Shaping a minibinder for an SMI1/KNR4 family protein

The surface that this binder came to cover was a helical stretch of the target together with neighbouring loops, a mixture of aromatic, aliphatic, polar and charged side chains. The target was an SMI1/KNR4 family protein from Bacteroidota, and the starting design was a minibinder of 74 residues. Every structure and outcome here was predicted by computer, and none was tested in the laboratory.

Target sequence: MGEVTIEIEAAIAELKLDKSIISKIDPQYNSLLYFELLAFFVKGNDRRWWWEAFKSSFSFKRLDYPPNSFSEIIPDLTRKVWLMIEDDQEPFYPIYDVDPNYICNILNECFGFEYYIIDKDYKWLLCENHHGSLIGIGDLLKEHNLSLIV

Starting binder sequence: MSLKDAMNRDRMLHLYLRGRPGASPEEARTFLDELFAVLVDFYGADDEERREAERFRDDLLAELEEIIAERARQ

This is the structural model for those sequences.
Amino acid sequence: MGEVTIEIEAAIAELKLDKSIISKIDPQYNSLLYFELLAFFVKGNDRRWWWEAFKSSFSFKRLDYPPNSFSEIIPDLTRKVWLMIEDDQEPFYPIYDVDPNYICNILNECFGFEYYIIDKDYKWLLCENHHGSLIGIGDLLKEHNLSLIV
Amino acid sequence: MSLKDAMNRDRMLHLYLRGRPGASPEEARTFLDELFAVLVDFYGADDEERREAERFRDDLLAELEEIIAERARQ
Repeated sequence: MGEVTIEIEAAIAELKLDKSIISKIDPQYNSLLYFELLAFFVKGNDRRWWWEAFKSSFSFKRLDYPPNSFSEIIPDLTRKVWLMIEDDQEPFYPIYDVDPNYICNILNECFGFEYYIIDKDYKWLLCENHHGSLIGIGDLLKEHNLSLIV
Repeated sequence: MSLKDAMNRDRMLHLYLRGRPGASPEEARTFLDELFAVLVDFYGADDEERREAERFRDDLLAELEEIIAERARQ
């Protein structure tokens, strides 16, 4: 289990979150979902940092600092989302099925790392790169605290 | 899981069409070509498995093209 994955699991345990709030995708299905998301959002077959290779047909938005709450950005907090964590010690980035209302609490229990929050209908994606910038894809994202990236 | 298990028609159609409601046939082909290239490589498909996957991909694309064309007539 990679270092980032250990941090997430420790945060889940500390916060006493049950599987109705967050659950790790079964490893055999994780790889399929990973490749589907890669082919959908990223140009080419490169498995490197996704934010550097998002398909140019998307509209991009940026916030230079993480929000205190994703409620300002995510259009529908009543739907569970995918949280994909960038753990380079794993064969594929681990993916969690998560209630978006708890993501900030989970991340606040962890050291900083890169992550992707993804709509299950592929209509939007949020990621935080290692520079602390939040990058968003999709017109459904609330624009209150985001600006367009050229 | 095997390559055969990964090739789920309804799942793949549903995911693409909901995420890209305005997609063109060319965009659909690019998505499917890229996806199946990584799946064939990941599962280590032999020549027979690769040909089966290509047939499945082509059938899936044909169905996507019909759905896209029907939406354009709406």

Each candidate was made from, and compared with, the best design so far, called the reference. Changes always refer to binder residues. The starting design, which could not be placed on the target with confidence, was the first reference.

Candidate 1 carried A6->L, and predicted binding was improved. The binder now took up a defined position, with L6, in the loop before its first helix, resting against target S31, L32 and F35. Leucine reaches farther than alanine and probably covered hydrophobic surface that a methyl group could not. This candidate became the reference.

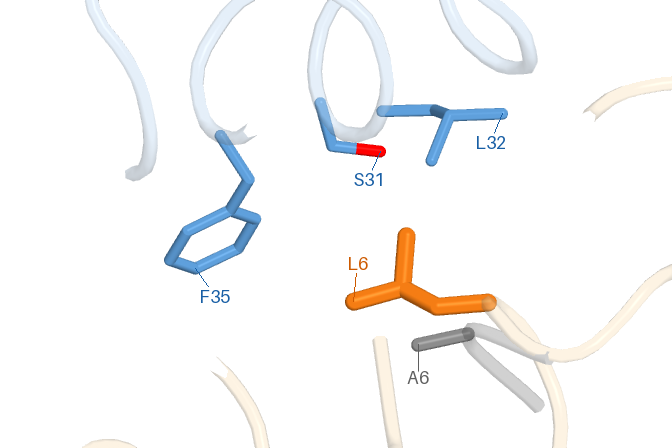
A6->L near target S31, L32 and F35, with the old binder laid onto the new pose, the old side chain in gray, the new one in orange and target residues in blue. These views use one predicted model apiece and draw its polar contacts as dashes; the text counts only contacts that most of the models share.

Candidate 2 combined L6->R with E34->D and was predicted to bind far worse. In the reference, L6 lay on the hydrophobic patch and E34, in the second helix, formed a salt bridge with target K55. The candidate had no reliable placement. Arginine may have brought charge onto a greasy surface, and the shorter aspartate may have fallen short of the lysine, but the effects could not be separated.

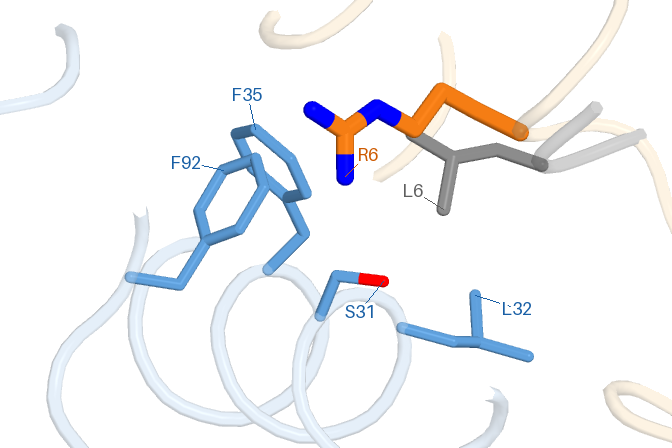
L6->R, laid onto the earlier design's pose, with target S31, L32, F35 and F92.

Candidate 3, with K4->R and M12->I, underperformed in silico. Loop position 4 had no lasting contact either way, while I12 in the first helix touched target L32 as methionine had. Elsewhere, binder D5 gained a backbone hydrogen bond to target Q28, but binder F31 and L35 lost their respective contacts with target F40 and A39. The pair may have shifted how the second helix sat, and it was dropped.

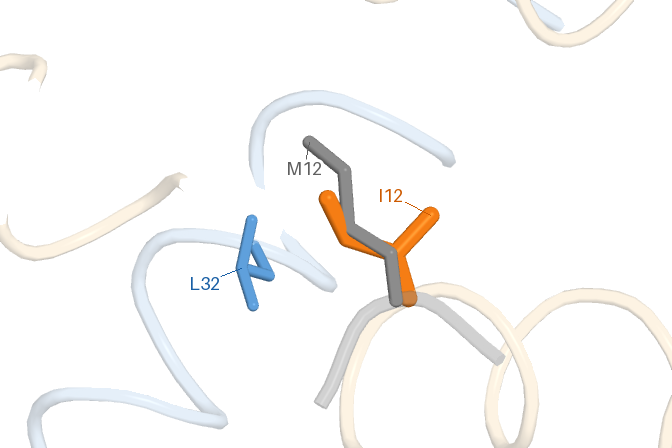
M12->I beside target L32.

In candidate 4, L35->W reduced predicted binding. The leucine, in the second helix, had nestled against target F35, E36 and A39, and with tryptophan the binder's position became uncertain. The large, rigid indole ring was probably too bulky for a place where the two helices met closely.

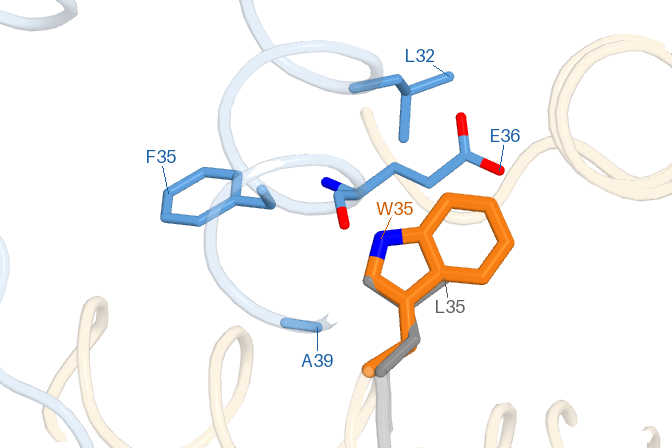
L35->W among target L32, F35, E36 and A39.

Candidate 5 introduced R20->V, which was predicted to be very harmful. R20, in the loop after the first helix, had leaned on target Y122, and no dependable complex emerged without it. A long arginine can lie along an aromatic ring, and the short, branched valine plausibly lacked the reach or charge that suited this spot.

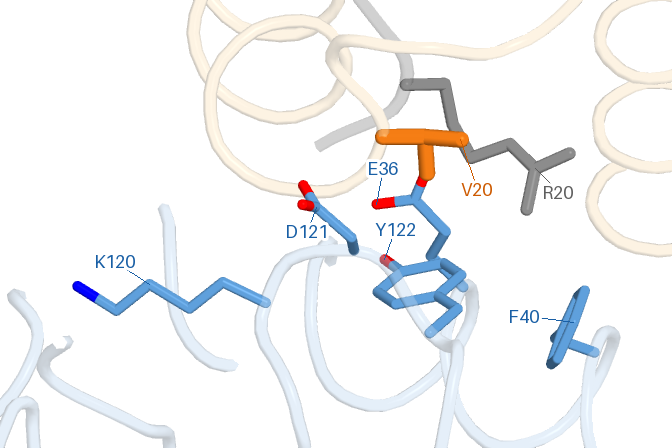
R20->V with target E36, F40, K120, D121 and Y122.

Candidate 6 paired F31->Y with L35->V, and predicted binding was greatly reduced. On the second helix, F31 had met target E36 and F40, and L35 had met target F35, E36 and A39. The altered binder could not be placed reliably. Burying a new hydroxyl can be costly, and valine may have left a gap, so either change could have been responsible.

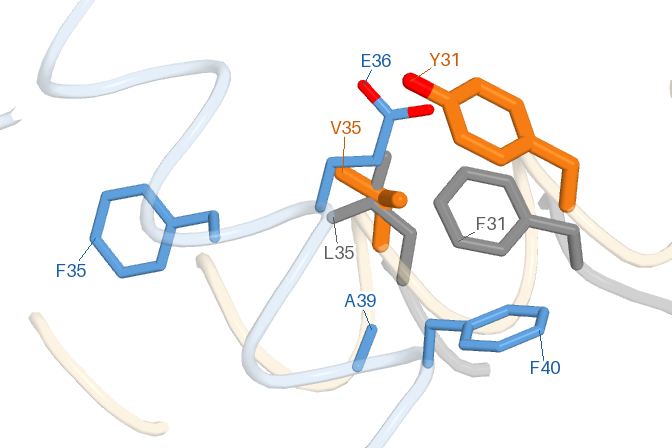
L35->V and F31->Y facing target F35, E36, A39 and F40.

Candidate 7 brought together R11->L, E34->G, V38->A and F42->Y, and it was predicted to bind worse. In the first helix, L11 kept the arginine's contacts with target Q28 and Y29 and added L32. In the second, G34 gave up the salt bridge to target K55 and only grazed N45, while position 38 moved from target A39 to N45. Y42 stayed against target F35, D46 and F92 and added a hydrogen bond to the backbone of P91.

Unchanged residues shifted too. Binder M1 and D5 reached target P27 and Q28, respectively, and binder F31 exchanged target F40 for A39, but L6 lost target F35 and L35 lost target E36. New contacts alone did not make a better design. The lost salt bridge and a flexible glycine within a helix were plausible costs, though neither was isolated.

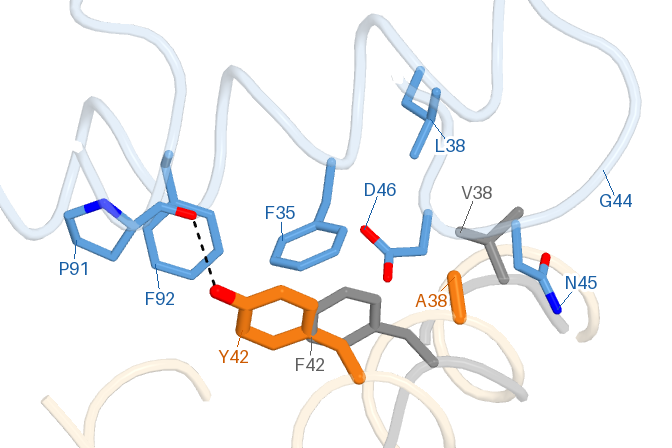
F42->Y and V38->A with target F35, L38, G44, N45, D46, P91 and F92.

Candidate 8, carrying R11->K and L39->G, underperformed by a wide margin in silico. R11 had lain across target Q28 and Y29, and L39 in the second helix had covered target F35. No trustworthy pose remained. Lysine kept the charge but not arginine's flat head group, while glycine removed a hydrophobic side chain and may also have loosened the helix.

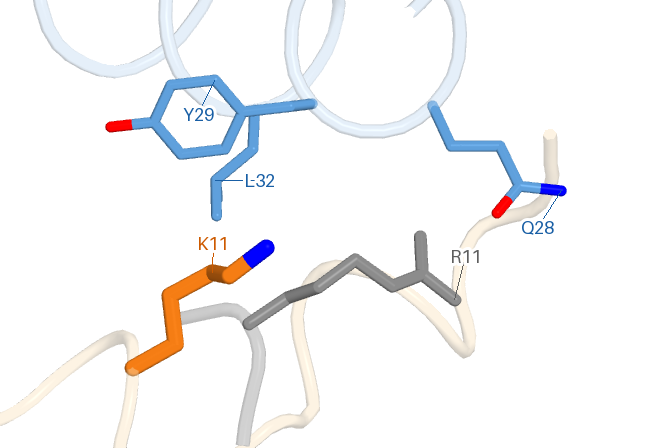
R11->K near target Q28, Y29 and L32.

The change in candidate 9, L15->N, was predicted to be harmful. From the first helix, leucine had spanned target L32, L33 and E36, whereas asparagine touched only E36. A small polar amide was probably a poor partner for the target's leucines. The reference still differed from the start only by A6->L.

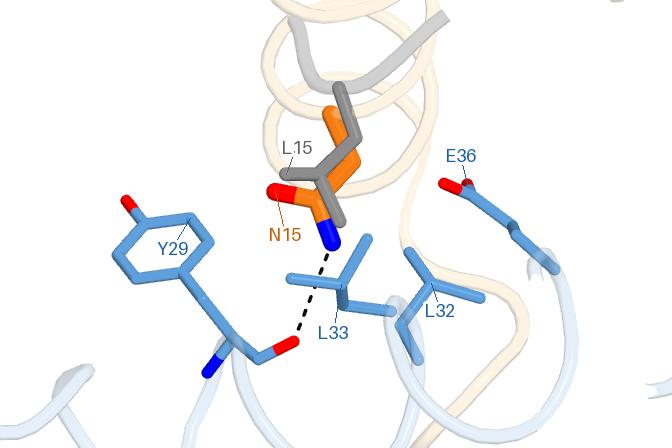
L15->N with target Y29, L32, L33 and E36.

Candidate 10 made the change D5->E and outperformed the reference in silico. Neither residue at this loop position held a consistent contact with the target, so the contacts did not explain the gain. The glutamate, one methylene longer and equal in charge, was carried forward with L6.

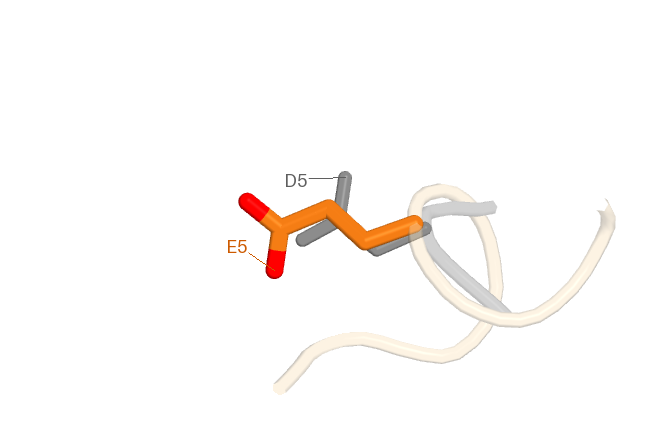
D5->E, with no target residue close enough to be drawn.

With A53->G, candidate 11 was predicted to bind much worse. Position 53, in the third helix, made no persistent contact with the target before or after. Alanine favors helices and glycine tends to weaken them, so the cost may have come through the binder's own fold.

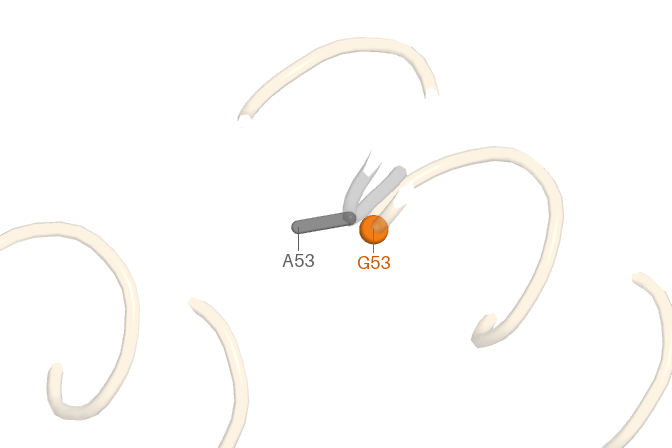
A53->G, with no target residue near enough to show.

Candidate 12 carried R18->T, and predicted binding was sharply reduced. The arginine, in the first helix, had rested on target W82. Threonine found no stable partner, and binder R11 also lost a hydrogen bond that it made to target Q28 in the reference. Those losses may have mattered in this particular sequence, although they did not establish a general need for arginine here.

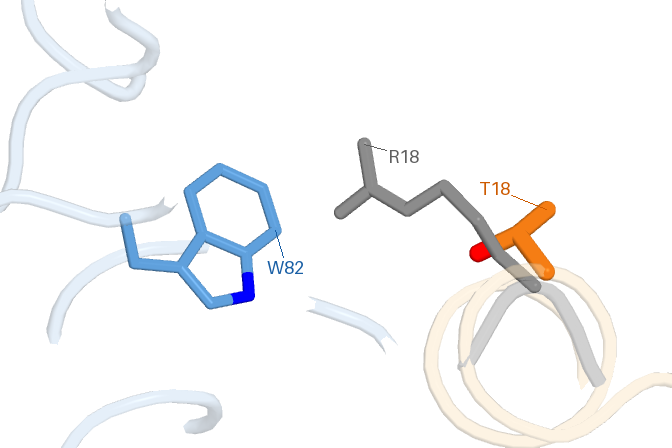
R18->T beside target W82.

Candidate 13 combined R11->V, M12->E, L15->W and P21->D, a set predicted to be very harmful. Binder R11 had hydrogen-bonded to target Q28 and lain against Q28 and Y29, M12 and L15 had shared target L32, and the loop residue P21 had merely brushed target D121. The binder no longer had a convincing placement. Shortening, charging and enlarging residues on one face of the first helix probably spoiled its fit, but no single change could be blamed.

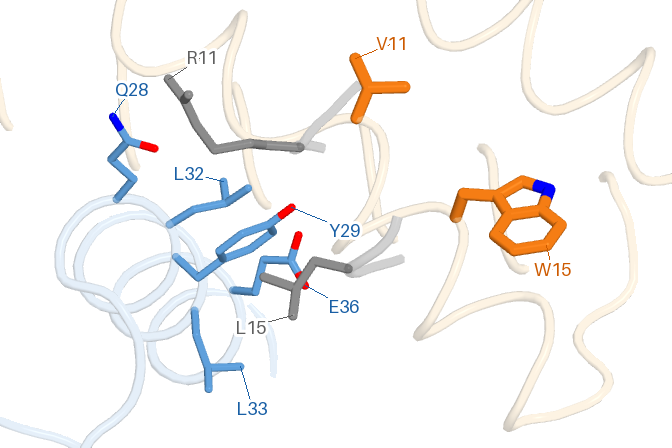
L15->W and R11->V, laid onto the earlier design's pose, with target Q28, Y29, L32, L33 and E36.

Candidate 14, with L6->F and M12->A, heavily underperformed in silico. Both original residues had touched target L32, with L6 also reaching S31 and F35, and the modelled complex became unreliable once they were replaced. Both replacements were nonpolar, which suggested that shape mattered too: the ring may have fitted badly, or alanine may have been too small.

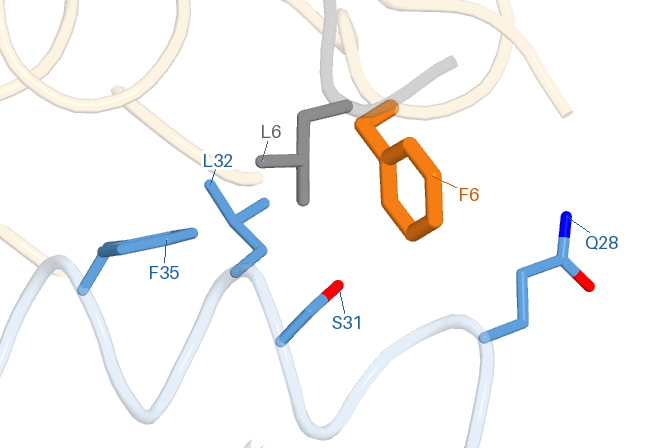
L6->F near target Q28, S31, L32 and F35.

Candidate 15 carried H14->E, R18->T, L39->M and F42->H, and predicted binding was greatly improved. In the first helix, E14 stayed against target Y29, as histidine had, and added a hydrogen bond to it. T18 lost target W82 and only skimmed D121. In the second helix, M39 covered target F35 as leucine had. H42 kept the phenylalanine's contacts with target F35 and F92, lost one with R47 and formed a hydrogen bond to D46. Binder R20 also gained target F40, and binder V38 gained target L38.

A carboxylate can accept a hydrogen bond from a tyrosine hydroxyl, and histidine can lie against aromatic rings while donating one to an aspartate. These pairings may have contributed, although no change could be credited alone. R18->T, predicted to be very harmful by itself, was either tolerated or outweighed in this company. All four changes entered the new reference.

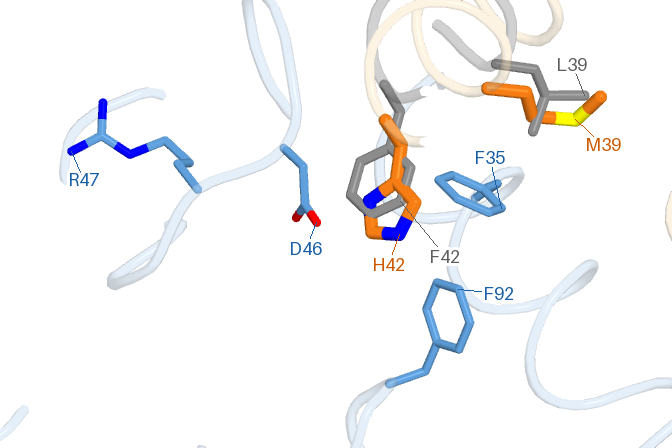
F42->H and L39->M with target F35, D46, R47 and F92.

In candidate 16, R11->G reduced predicted binding. Arginine had hydrogen-bonded to the backbone of target Q28 and lain along Q28 and Y29, whereas glycine made only glancing contact with target Y29 and L32. Binder E14 also lost both its hydrogen bond and its packing with target Y29, suggesting that R11 helped hold that part of the helix in place.

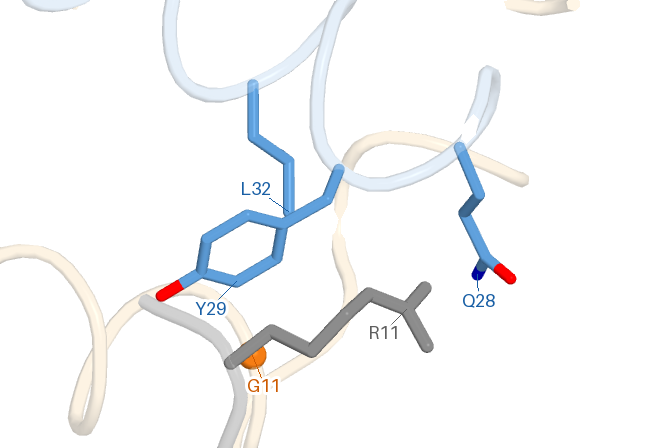
R11->G near target Q28, Y29 and L32.

Candidate 17 joined E14->D with A37->R and was predicted to bind better. The shorter D14 kept the hydrogen bond to target Y29 while giving up the packing against it. In the second helix, A37 had scarcely reached target N45, but arginine formed hydrogen bonds to N45 and to the backbone of G44. Reaching this target loop was a plausible source of the gain, though the changes were not tried separately. Both were carried forward.

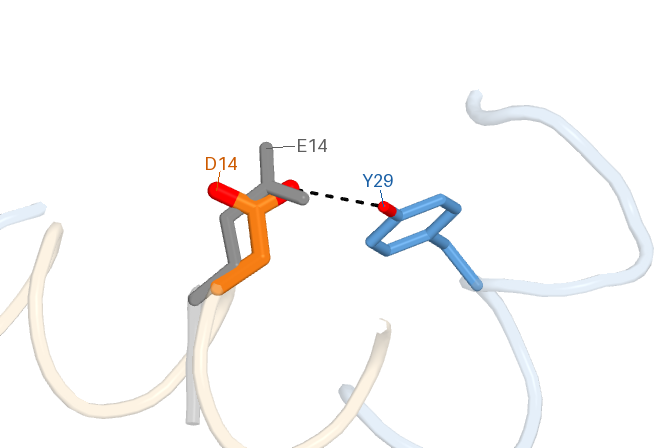
E14->D beside target Y29.

Candidate 18, with R11->A, underperformed the reference in silico. Alanine still touched target Y29 but lost both the packing against Q28 and the hydrogen bond to its backbone. Since alanine suits a helix well, this suggested that the earlier cost of glycine had involved the missing arginine side chain, beyond any added flexibility.

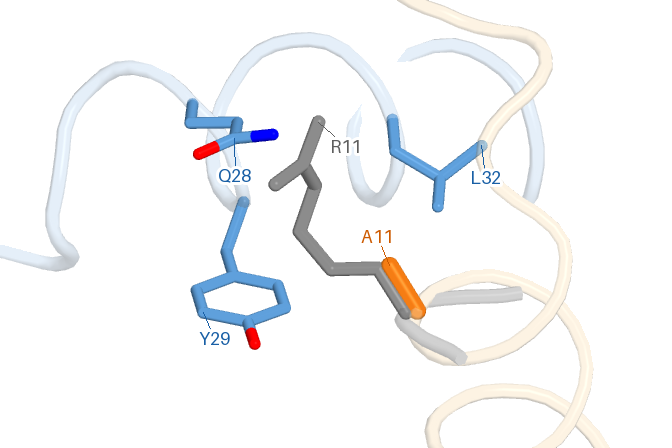
R11->A with target Q28, Y29 and L32.

The best design overall was candidate 17, which carried D5->E, A6->L, H14->D, R18->T, A37->R, L39->M and F42->H relative to the start. It was predicted to bind far better than the starting design, and its interface was modelled with confidence.

Final binder sequence: MSLKELMNRDRMLDLYLTGRPGASPEEARTFLDELFRVMVDHYGADDEERREAERFRDDLLAELEEIIAERARQ

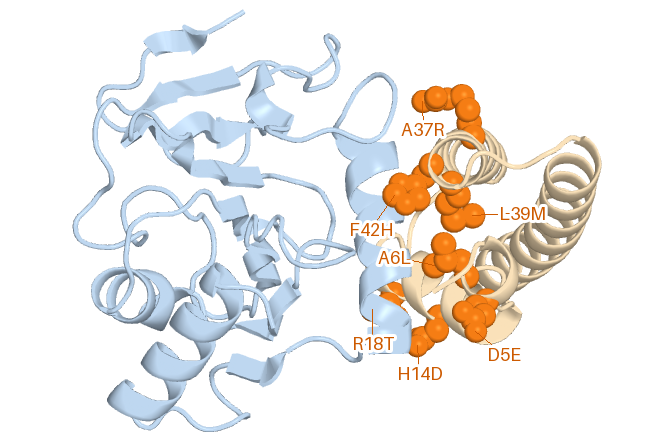
The whole final complex, with the target in pale blue, the binder in pale orange and side chains that differ from the start as orange spheres.

The predictions favored a binder that covered target L32, F35, A39 and F40 with well-fitted hydrophobic side chains. In the final design these were leucines at binder positions 6, 15 and 35, methionines at 12 and 39, and phenylalanine at 31. The evidence was clearest for the leucines, each supported by a single change.

Around that core, the predictions favored polar side chains able to reach a partner. Single changes supported binder R11 against target Q28 and Y29, and binder R20, which finally lay on target Y122 and formed a salt bridge with E36. Support came only from combined changes for an acid at 14 facing target Y29, glutamate at 34 facing target K55, arginine at 37 facing target G44 and N45, and histidine at 42 among target F35, D46 and F92.

The predictions disfavored polar or oversized residues in the hydrophobic core, small replacements for the arginines at 11 and 20, and glycine in the helices, even away from the interface. They also favored judging each change in its context, since a substitution that was costly alone still ended up in the best design.